The nanobody covered a largely helical, hydrophobic surface of the target, an HTH ArsR-type domain-containing protein. Helices from both ends of the chain formed most of this patch, with charged residues at its rim.

Target sequence: MRESQIIFMDIIEQLLAGHRRESVVGSKTRKVFESICSKWPANPLEVASSLDEEGDVKTLSAKYLYHFRKLSESGLIRMKKIGNTYVAWPTDIEKLRMIHHMTREM

Starting nanobody: EVQLVESGGGLVQPGGSLRLSCAASGRTFSIIVMAWFRQAPGQEREFVAGIFWGEGNTLYADSVRGRFTNSRDNSKNTLYLQMNSLRAEDTAVYYCAALSISLAPGSGSLSPIIYWGQGTLVTVSS

The predicted pose of the binder on its target:
Amino acid sequence: MRESQIIFMDIIEQLLAGHRRESVVGSKTRKVFESICSKWPANPLEVASSLDEEGDVKTLSAKYLYHFRKLSESGLIRMKKIGNTYVAWPTDIEKLRMIHHMTREM
Amino acid sequence: EVQLVESGGGLVQPGGSLRLSCAASGRTFSIIVMAWFRQAPGQEREFVAGIFWGEGNTLYADSVRGRFTNSRDNSKNTLYLQMNSLRAEDTAVYYCAALSISLAPGSGSLSPIIYWGQGTLVTVSS
Repeated sequence: MRESQIIFMDIIEQLLAGHRRESVVGSKTRKVFESICSKWPANPLEVASSLDEEGDVKTLSAKYLYHFRKLSESGLIRMKKIGNTYVAWPTDIEKLRMIHHMTREM
Repeated sequence: EVQLVESGGGLVQPGGSLRLSCAASGRTFSIIVMAWFRQAPGQEREFVAGIFWGEGNTLYADSVRGRFTNSRDNSKNTLYLQMNSLRAEDTAVYYCAALSISLAPGSGSLSPIIYWGQGTLVTVSS
């Protein structure tokens, strides 16, 4: 572990201690979240593709947008409308949880 | 890559004020947390104040709470530290730091990276 990461670790833990994670989401919604966390920003069709799902564009977009909205309500992602679609990314606290997990596994 | 440049340090009397700036450039959209640290001679570098870069939540060390204010201007990619009611024990080199996460296009690999500025000296003395 780099010395810089060690200096930040205590602060990361303090920031995380001040935030509780929202309620559990279903397994499909969790896979959607994991896809967004692997590559952001992401729109619904990009996430569908990353999960190997194909189909009618309008149906698929609506299906995955449902999951985006659930994740946003749970505080796991933020989303913004751009043109005729939405893009999503993890919240700052969730990005910090990812870093904390990586640092502890080192 | 992110570059950080601090400014605003100087000599000030006890009870005085200074405003530090940290200008960020490069891949600033990857920054998650910006923070100030300080290091006095013979001491370890210690946390002063932090801010979530996207959402603006702040955290302060107990020794500076109520006297220092962390803020940001995302349009200029600049972090500020307003230091009021300065004391001799606030004398230190102040460092800006950015915690980021690398997200390579087409890769599932994530890598935490910390960037540091060169520091700016604050001296509080009669």

Every structure and effect on binding described here was computed rather than measured. Numbering is sequential along each chain, and all mutations are in the binder.

## Variant 1

The E55V+S107D variant was predicted to bind less avidly than the starting design. In CDR2, Glu55 had rested against the target's Arg78 and hydrogen-bonded with its Asp92, despite sharing that residue's charge. Valine removes the repulsion but offers no side-chain hydrogen bonds. Ser107 in CDR3 had no steady contact, and the variant could not be placed reliably.

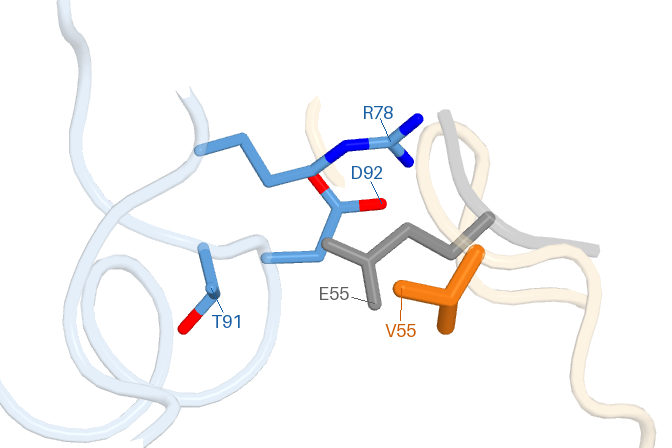
E55V overlaid on the earlier pose near Arg78, Thr91 and Asp92, with the old side chain gray, the new one orange and target residues blue. The close-ups each come from a single predicted structure, whose polar contacts are dashed; a bond that most other predictions lack is treated as absent in the text.

## Variant 2

With I32W+V33W, predicted affinity fell sharply. In CDR1, Ile32 had met the target's Asp92 and Lys95, and Val33 its Leu15. No dependable complex emerged, perhaps because adjacent tryptophans overfilled the space.

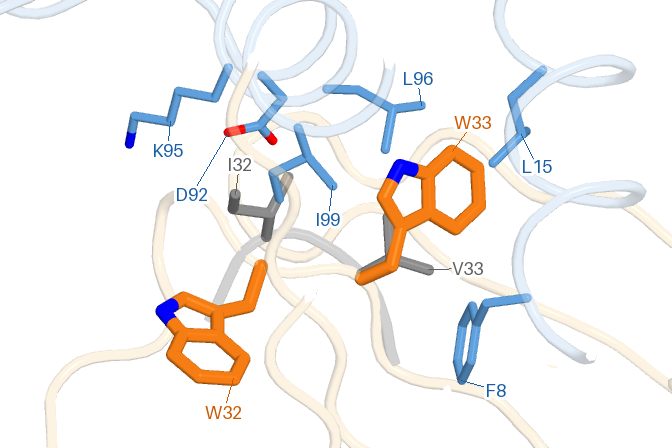
I32W+V33W overlaid on the earlier pose near target Leu15, Asp92 and Lys95.

## Variant 3

E55D+A104S performed worse in the model than the starting design. Aspartate keeps the charge of Glu55 with less reach toward the target's Arg78 and Asp92, while Ala104 in CDR3 had no regular partner. The binding mode became uncertain, and neither mutation could be singled out.

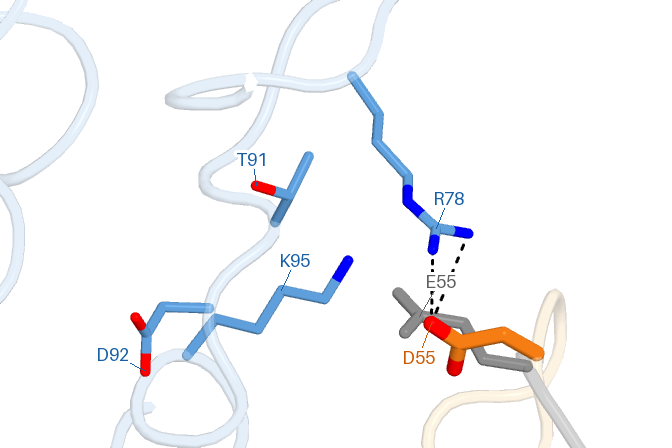
E55D near target Arg78, Thr91, Asp92 and Lys95.

## Variant 4

Modelled engagement by E55H+A97I waned steeply. Histidine put a ring in place of the acid beside the target's Arg78. Ala97 in CDR3 had sat against the target's Phe8, where isoleucine may have been too bulky. The prediction settled on no clear arrangement.

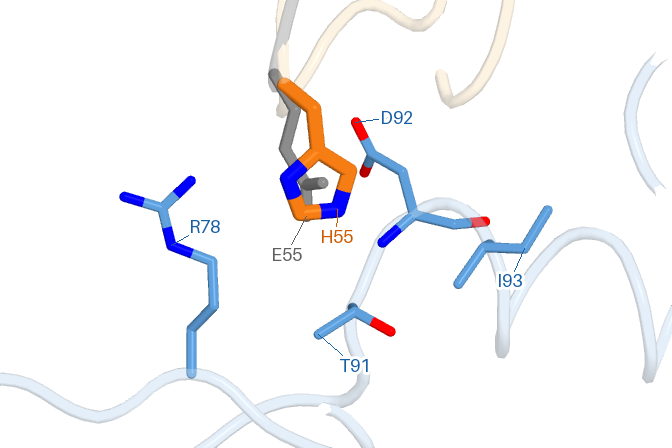
E55H overlaid on the earlier pose near target Arg78 and Asp92.

## Variant 5

The predicted interaction suffered badly with W53E+I114F. Trp53 in CDR2 had only grazed the target's Asp92, and glutamate would bring another negative charge near it. Ile114 in CDR3 had fitted against the target's Gln5 and Phe8, where a rigid ring might not. The complex was left unresolved.

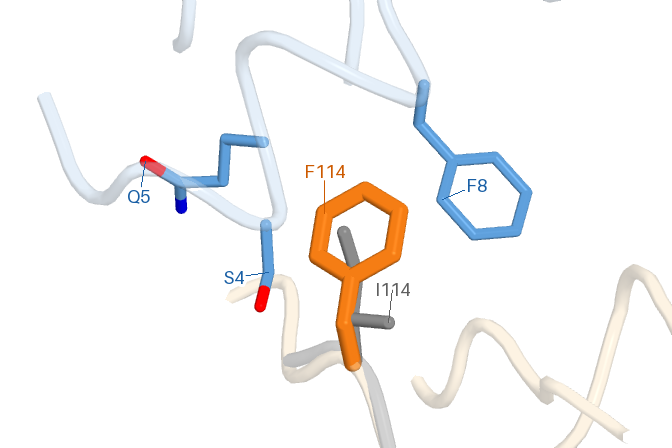
I114F overlaid on the earlier pose near target Ser4, Gln5 and Phe8.

## Variant 6

L110R+I114L was expected to bind far less avidly than the starting design. Arginine introduced a charge where Leu110 in CDR3 had made hydrophobic contact with the target's Met102. Leucine at 114 changed only the branching beside the target's Phe8. The charge seemed the likelier problem, but there was no trustworthy structure to check.

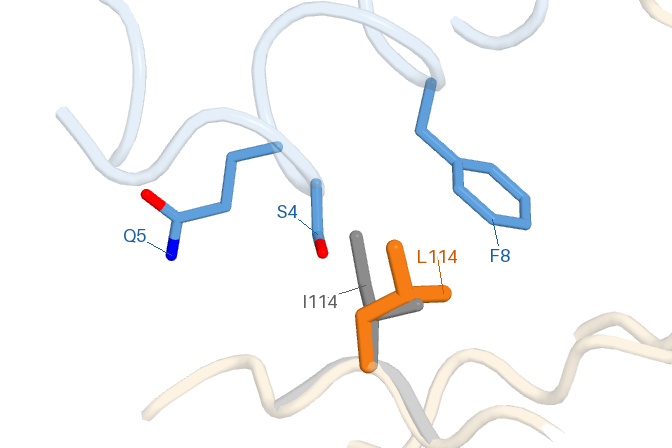
I114L overlaid on the earlier pose near target Ser4, Gln5 and Phe8.

## Variant 7

With E55N+L110Y, computed affinity dropped markedly. Asparagine shortened and neutralized the side chain by the target's Arg78 and Asp92, while tyrosine set a large ring against its Met102. Either could have unsettled the binder, whose position became doubtful.

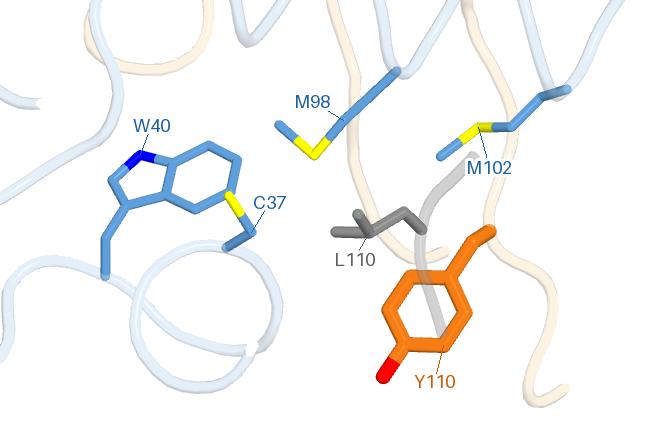
L110Y overlaid on the earlier pose near target Trp40, Met98 and Met102.

## Variant 8

E55D+P112Y performed better in the model than the starting design and became the current lead. Pro112 in CDR3 had touched only the target's Ile99, whereas Tyr112 also reached Met9, Met102 and Thr103. Asp55 only brushed the target's Asp92 in this structure. A broad ring covering hydrophobic surface plausibly explained the gain, especially as E55D had also appeared in the weaker variant 3, though P112Y was never tested alone.

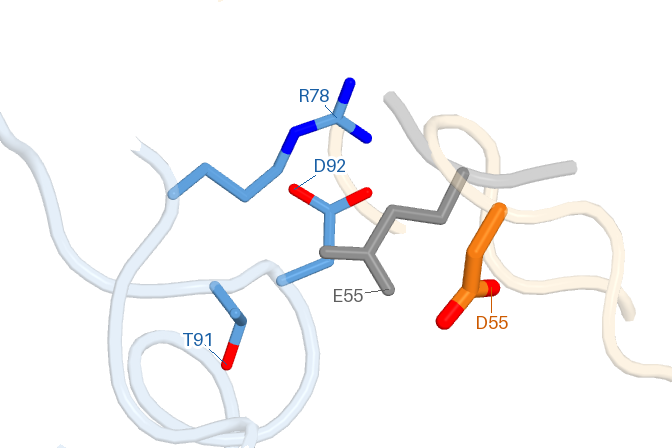
E55D near target Arg78, Thr91 and Asp92.

## Variant 9

Predicted engagement by L99F+L110M fell far below that of the current lead. The binder's Leu99, in CDR3, had lain against the target's Phe8 and Ile99, and Leu110 against its Met98, Ile99 and Met102. Both replacements were hydrophobic, yet no convincing complex formed, suggesting that shape mattered too.

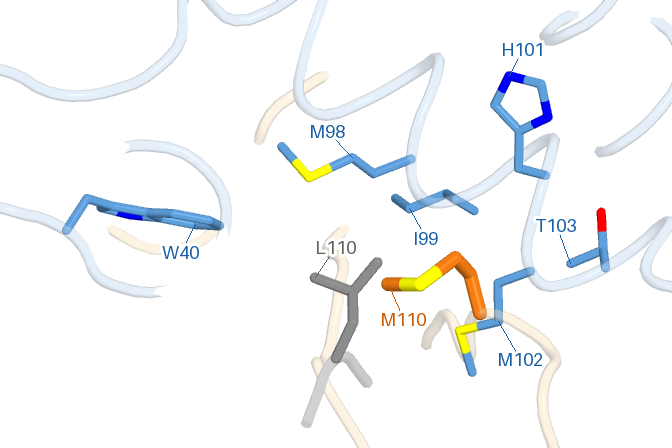
L110M overlaid on the earlier pose near target Met98, Ile99 and Met102.

## Variant 10

The modelled interaction suffered heavily with I101T+I114V. Ile101 in CDR3 had leaned on the target's Lys95 and Ile99, and Ile114 on its Phe8. Both replacements are smaller, and threonine is polar, so lost hydrophobic contact may explain why the binder found no definite seat.

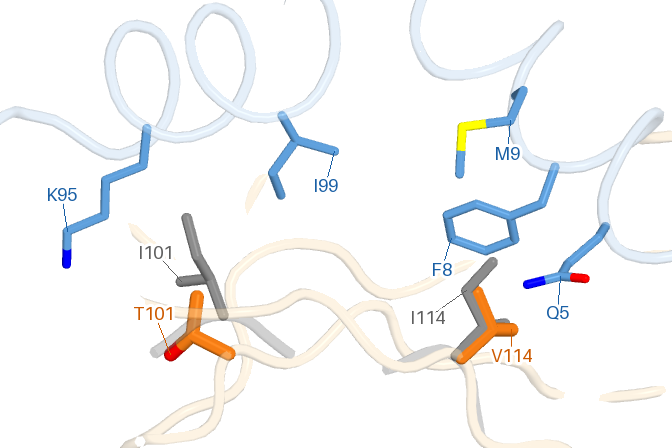
I101T+I114V overlaid on the earlier pose near target Phe8, Lys95 and Ile99.

## Variant 11

S111D+Y112R was predicted to bind much less avidly than the current lead. Ser111 had skimmed the target's Met102, and Tyr112 had covered its Met9, Ile99, Met102 and Thr103. Placing charges on this mostly nonpolar surface was probably costly, and the docking became unreliable.

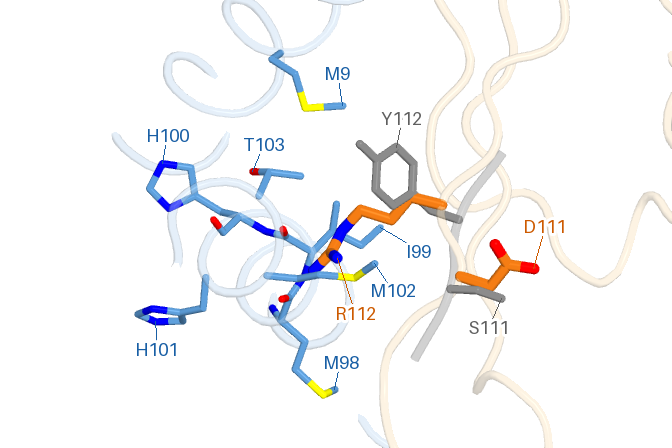
S111D+Y112R overlaid on the earlier pose near target Met9, Ile99, Met102 and Thr103.

## Variant 12

With G54D+L99D, expected affinity decreased greatly. The backbone of Gly54 in CDR2 had hydrogen-bonded to the target's Asp92, which a new acid could repel. The other aspartate replaced a leucine facing the target's Phe8 and Ile99, a poor setting for a charge. No credible complex was obtained.

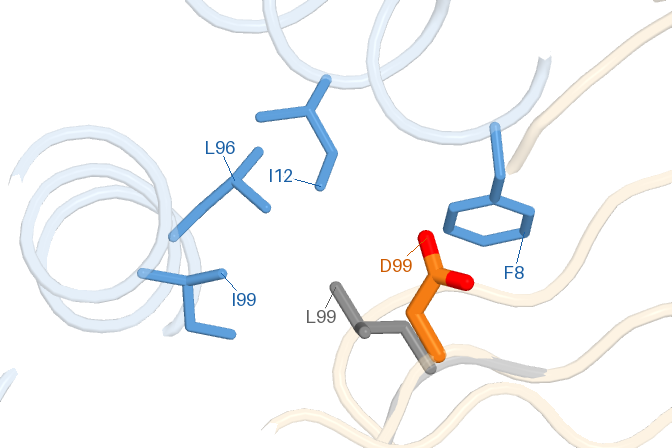
L99D overlaid on the earlier pose near target Phe8, Ile12, Leu96 and Ile99.

## Variant 13

I32D+A35V performed far worse in the model than the current lead. Ile32 had contacted the target's Asp92, Lys95 and Leu96, so aspartate might pair with the lysine but would also face an acid and a leucine. Ala35 in CDR1 had lightly touched the target's Phe8 and Ile11, where valine added bulk. The binder's orientation was unclear.

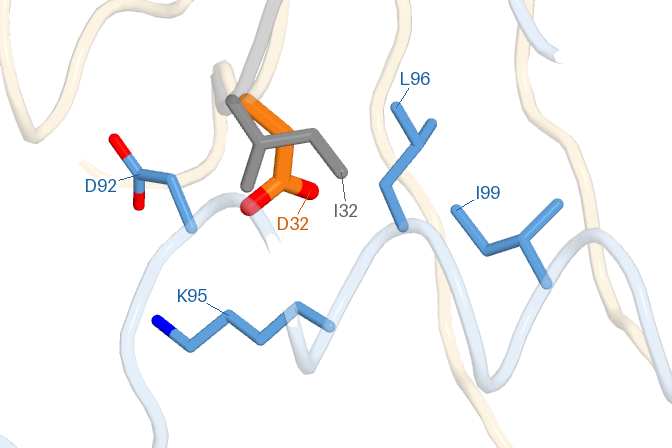
I32D overlaid on the earlier pose near target Asp92, Lys95 and Leu96.

## Variant 14

Predicted engagement by N57G+S107T intensified, and both mutations were carried forward. Asn57 in CDR2 had rested on and hydrogen-bonded to the target's His19, and Ser107 had glanced off its Ser38. Neither replacement held a steady contact, so the contacts did not explain the gain.

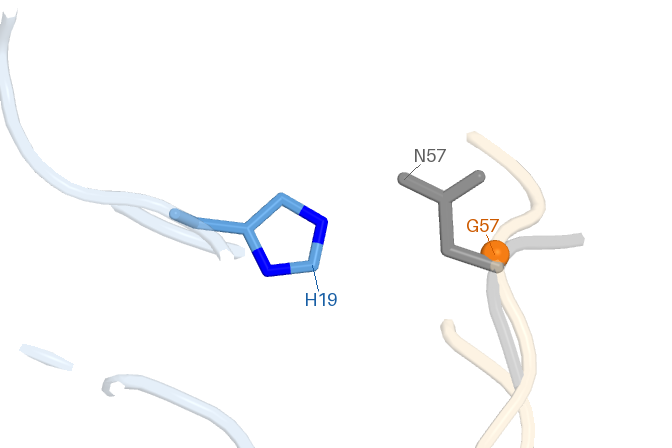
N57G near target His19.

## Variant 15

The computed interaction benefited from L59F+S109R, which became the current lead. Leu59 in CDR2 had met the target's Gln14 and Leu15, while Phe59 met only Leu15. The binder's Val33 meanwhile switched from the target's Leu15 to its Leu96. Position 109 in CDR3 had no lasting contact before or after. The ring may have covered Leu15 better, but its contribution was not isolated.

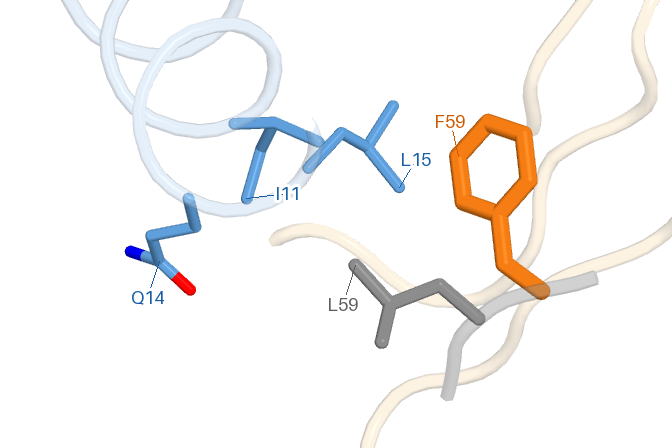
L59F near target Ile11, Gln14 and Leu15.

## Variant 16

F59L+Y112P was expected to bind far less avidly than the current lead. These reversions removed the ring on the target's Leu15 and the one spanning its Met9, Ile99, Met102 and Thr103. The binding mode lost definition, supporting the value of at least one of them.

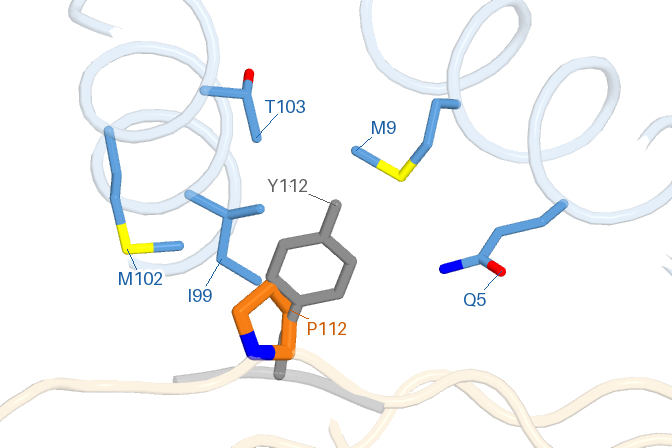
Y112P overlaid on the earlier pose near target Met9, Ile99, Met102 and Thr103.

## Variant 17

With F59D+I101M, predicted affinity plunged. Aspartate put a charge where Phe59 had covered the target's Leu15, and flexible methionine replaced Ile101 against its Lys95 and Ile99. The former looked the harsher change, though the model gave no firm placement.

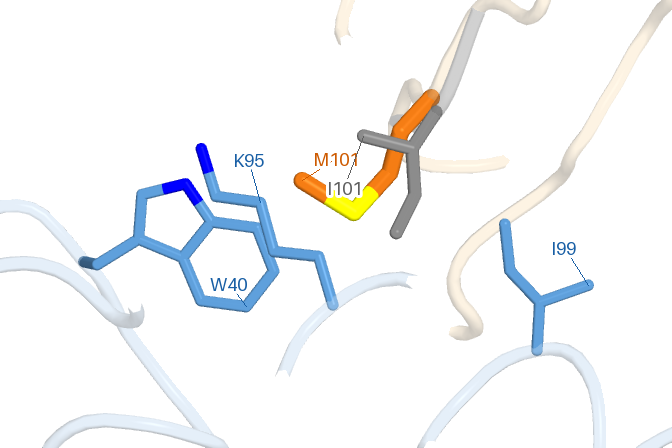
I101M overlaid on the earlier pose near target Trp40, Lys95 and Ile99.

## Variant 18

I32V+D55P performed much worse in the model than the current lead. In that lead, Asp55 formed a salt bridge with the target's Arg78, touched Thr91 and hydrogen-bonded with Asp92. Proline lacks both the charge and a backbone NH, while valine shortened the side chain against the target's Lys95 and Leu96. Either loss could explain the uncertain complex.

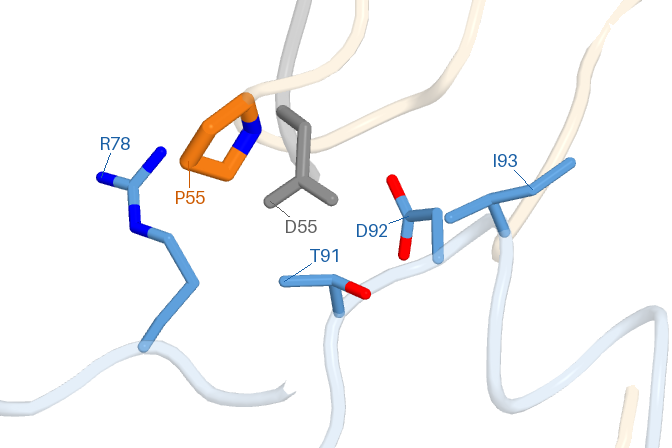
D55P overlaid on the earlier pose near target Arg78, Thr91 and Asp92.

## Variant 19

Modelled engagement by D55N+A98L weakened severely. Asparagine is about the size of aspartate but cannot form the salt bridge to the target's Arg78. Ala98 in CDR3 had no steady target contact, though leucine there might have disturbed the nanobody's own packing. No reliable structure distinguished these explanations.

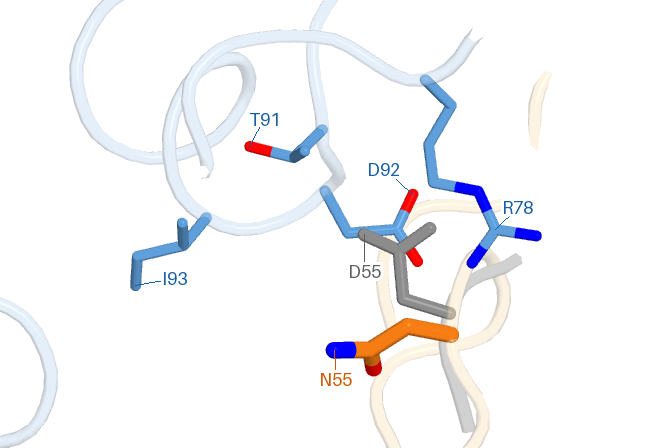
D55N overlaid on the earlier pose near target Arg78, Thr91 and Asp92.

## The resulting design

The best design was variant 15, carrying E55D, N57G, L59F, S107T, S109R and P112Y. It was predicted to bind far better than the start, with a confidently modelled interface.

Final sequence: EVQLVESGGGLVQPGGSLRLSCAASGRTFSIIVMAWFRQAPGQEREFVAGIFWGDGGTFYADSVRGRFTNSRDNSKNTLYLQMNSLRAEDTAVYYCAALSISLAPGTGRLSYIIYWGQGTLVTVSS

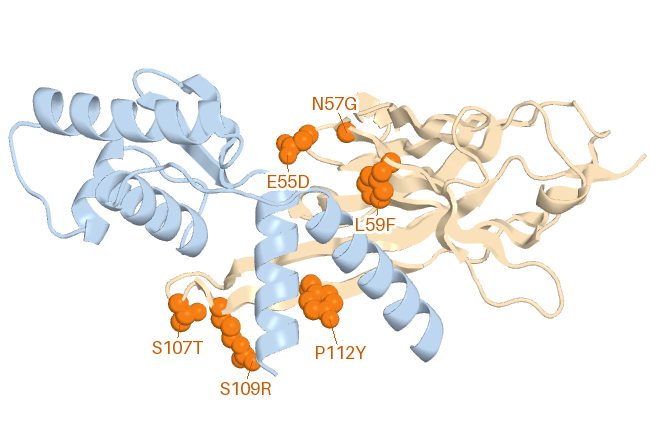
The whole final complex, with the target pale blue, the binder pale orange and side chains that differ from the start as orange spheres.

## What the target wants

The predictions favored broad hydrophobic coverage. Along the target's first helix, the binder's framework residues Phe37, Phe47 and Trp116 joined Ala97, Leu99 and Ile114 around Phe8 and Ile11, while Phe52 and Phe59 covered Leu15. On the target's last helix, the binder's Ile32, Val33, Ile101 and Leu110 supplied aliphatic contacts from Lys95 to Met102, and Tyr112 bridged the two helices. At the polar rim, the favored arrangement was Gly54 with its backbone bonded to the target's Asp92, and an acid at 55 within reach of Arg78.

Because mutations came in pairs, the preferences at single positions remain inferences. The predictions favored aromatic rings at binder positions 59 and 112, and the original aliphatic side chains at 32, 33, 97, 99, 101, 110 and 114, where even conservative swaps appeared only in weaker variants. They argued against adding charges on the hydrophobic patch, enlarging those aliphatic residues or giving up the acid at 55.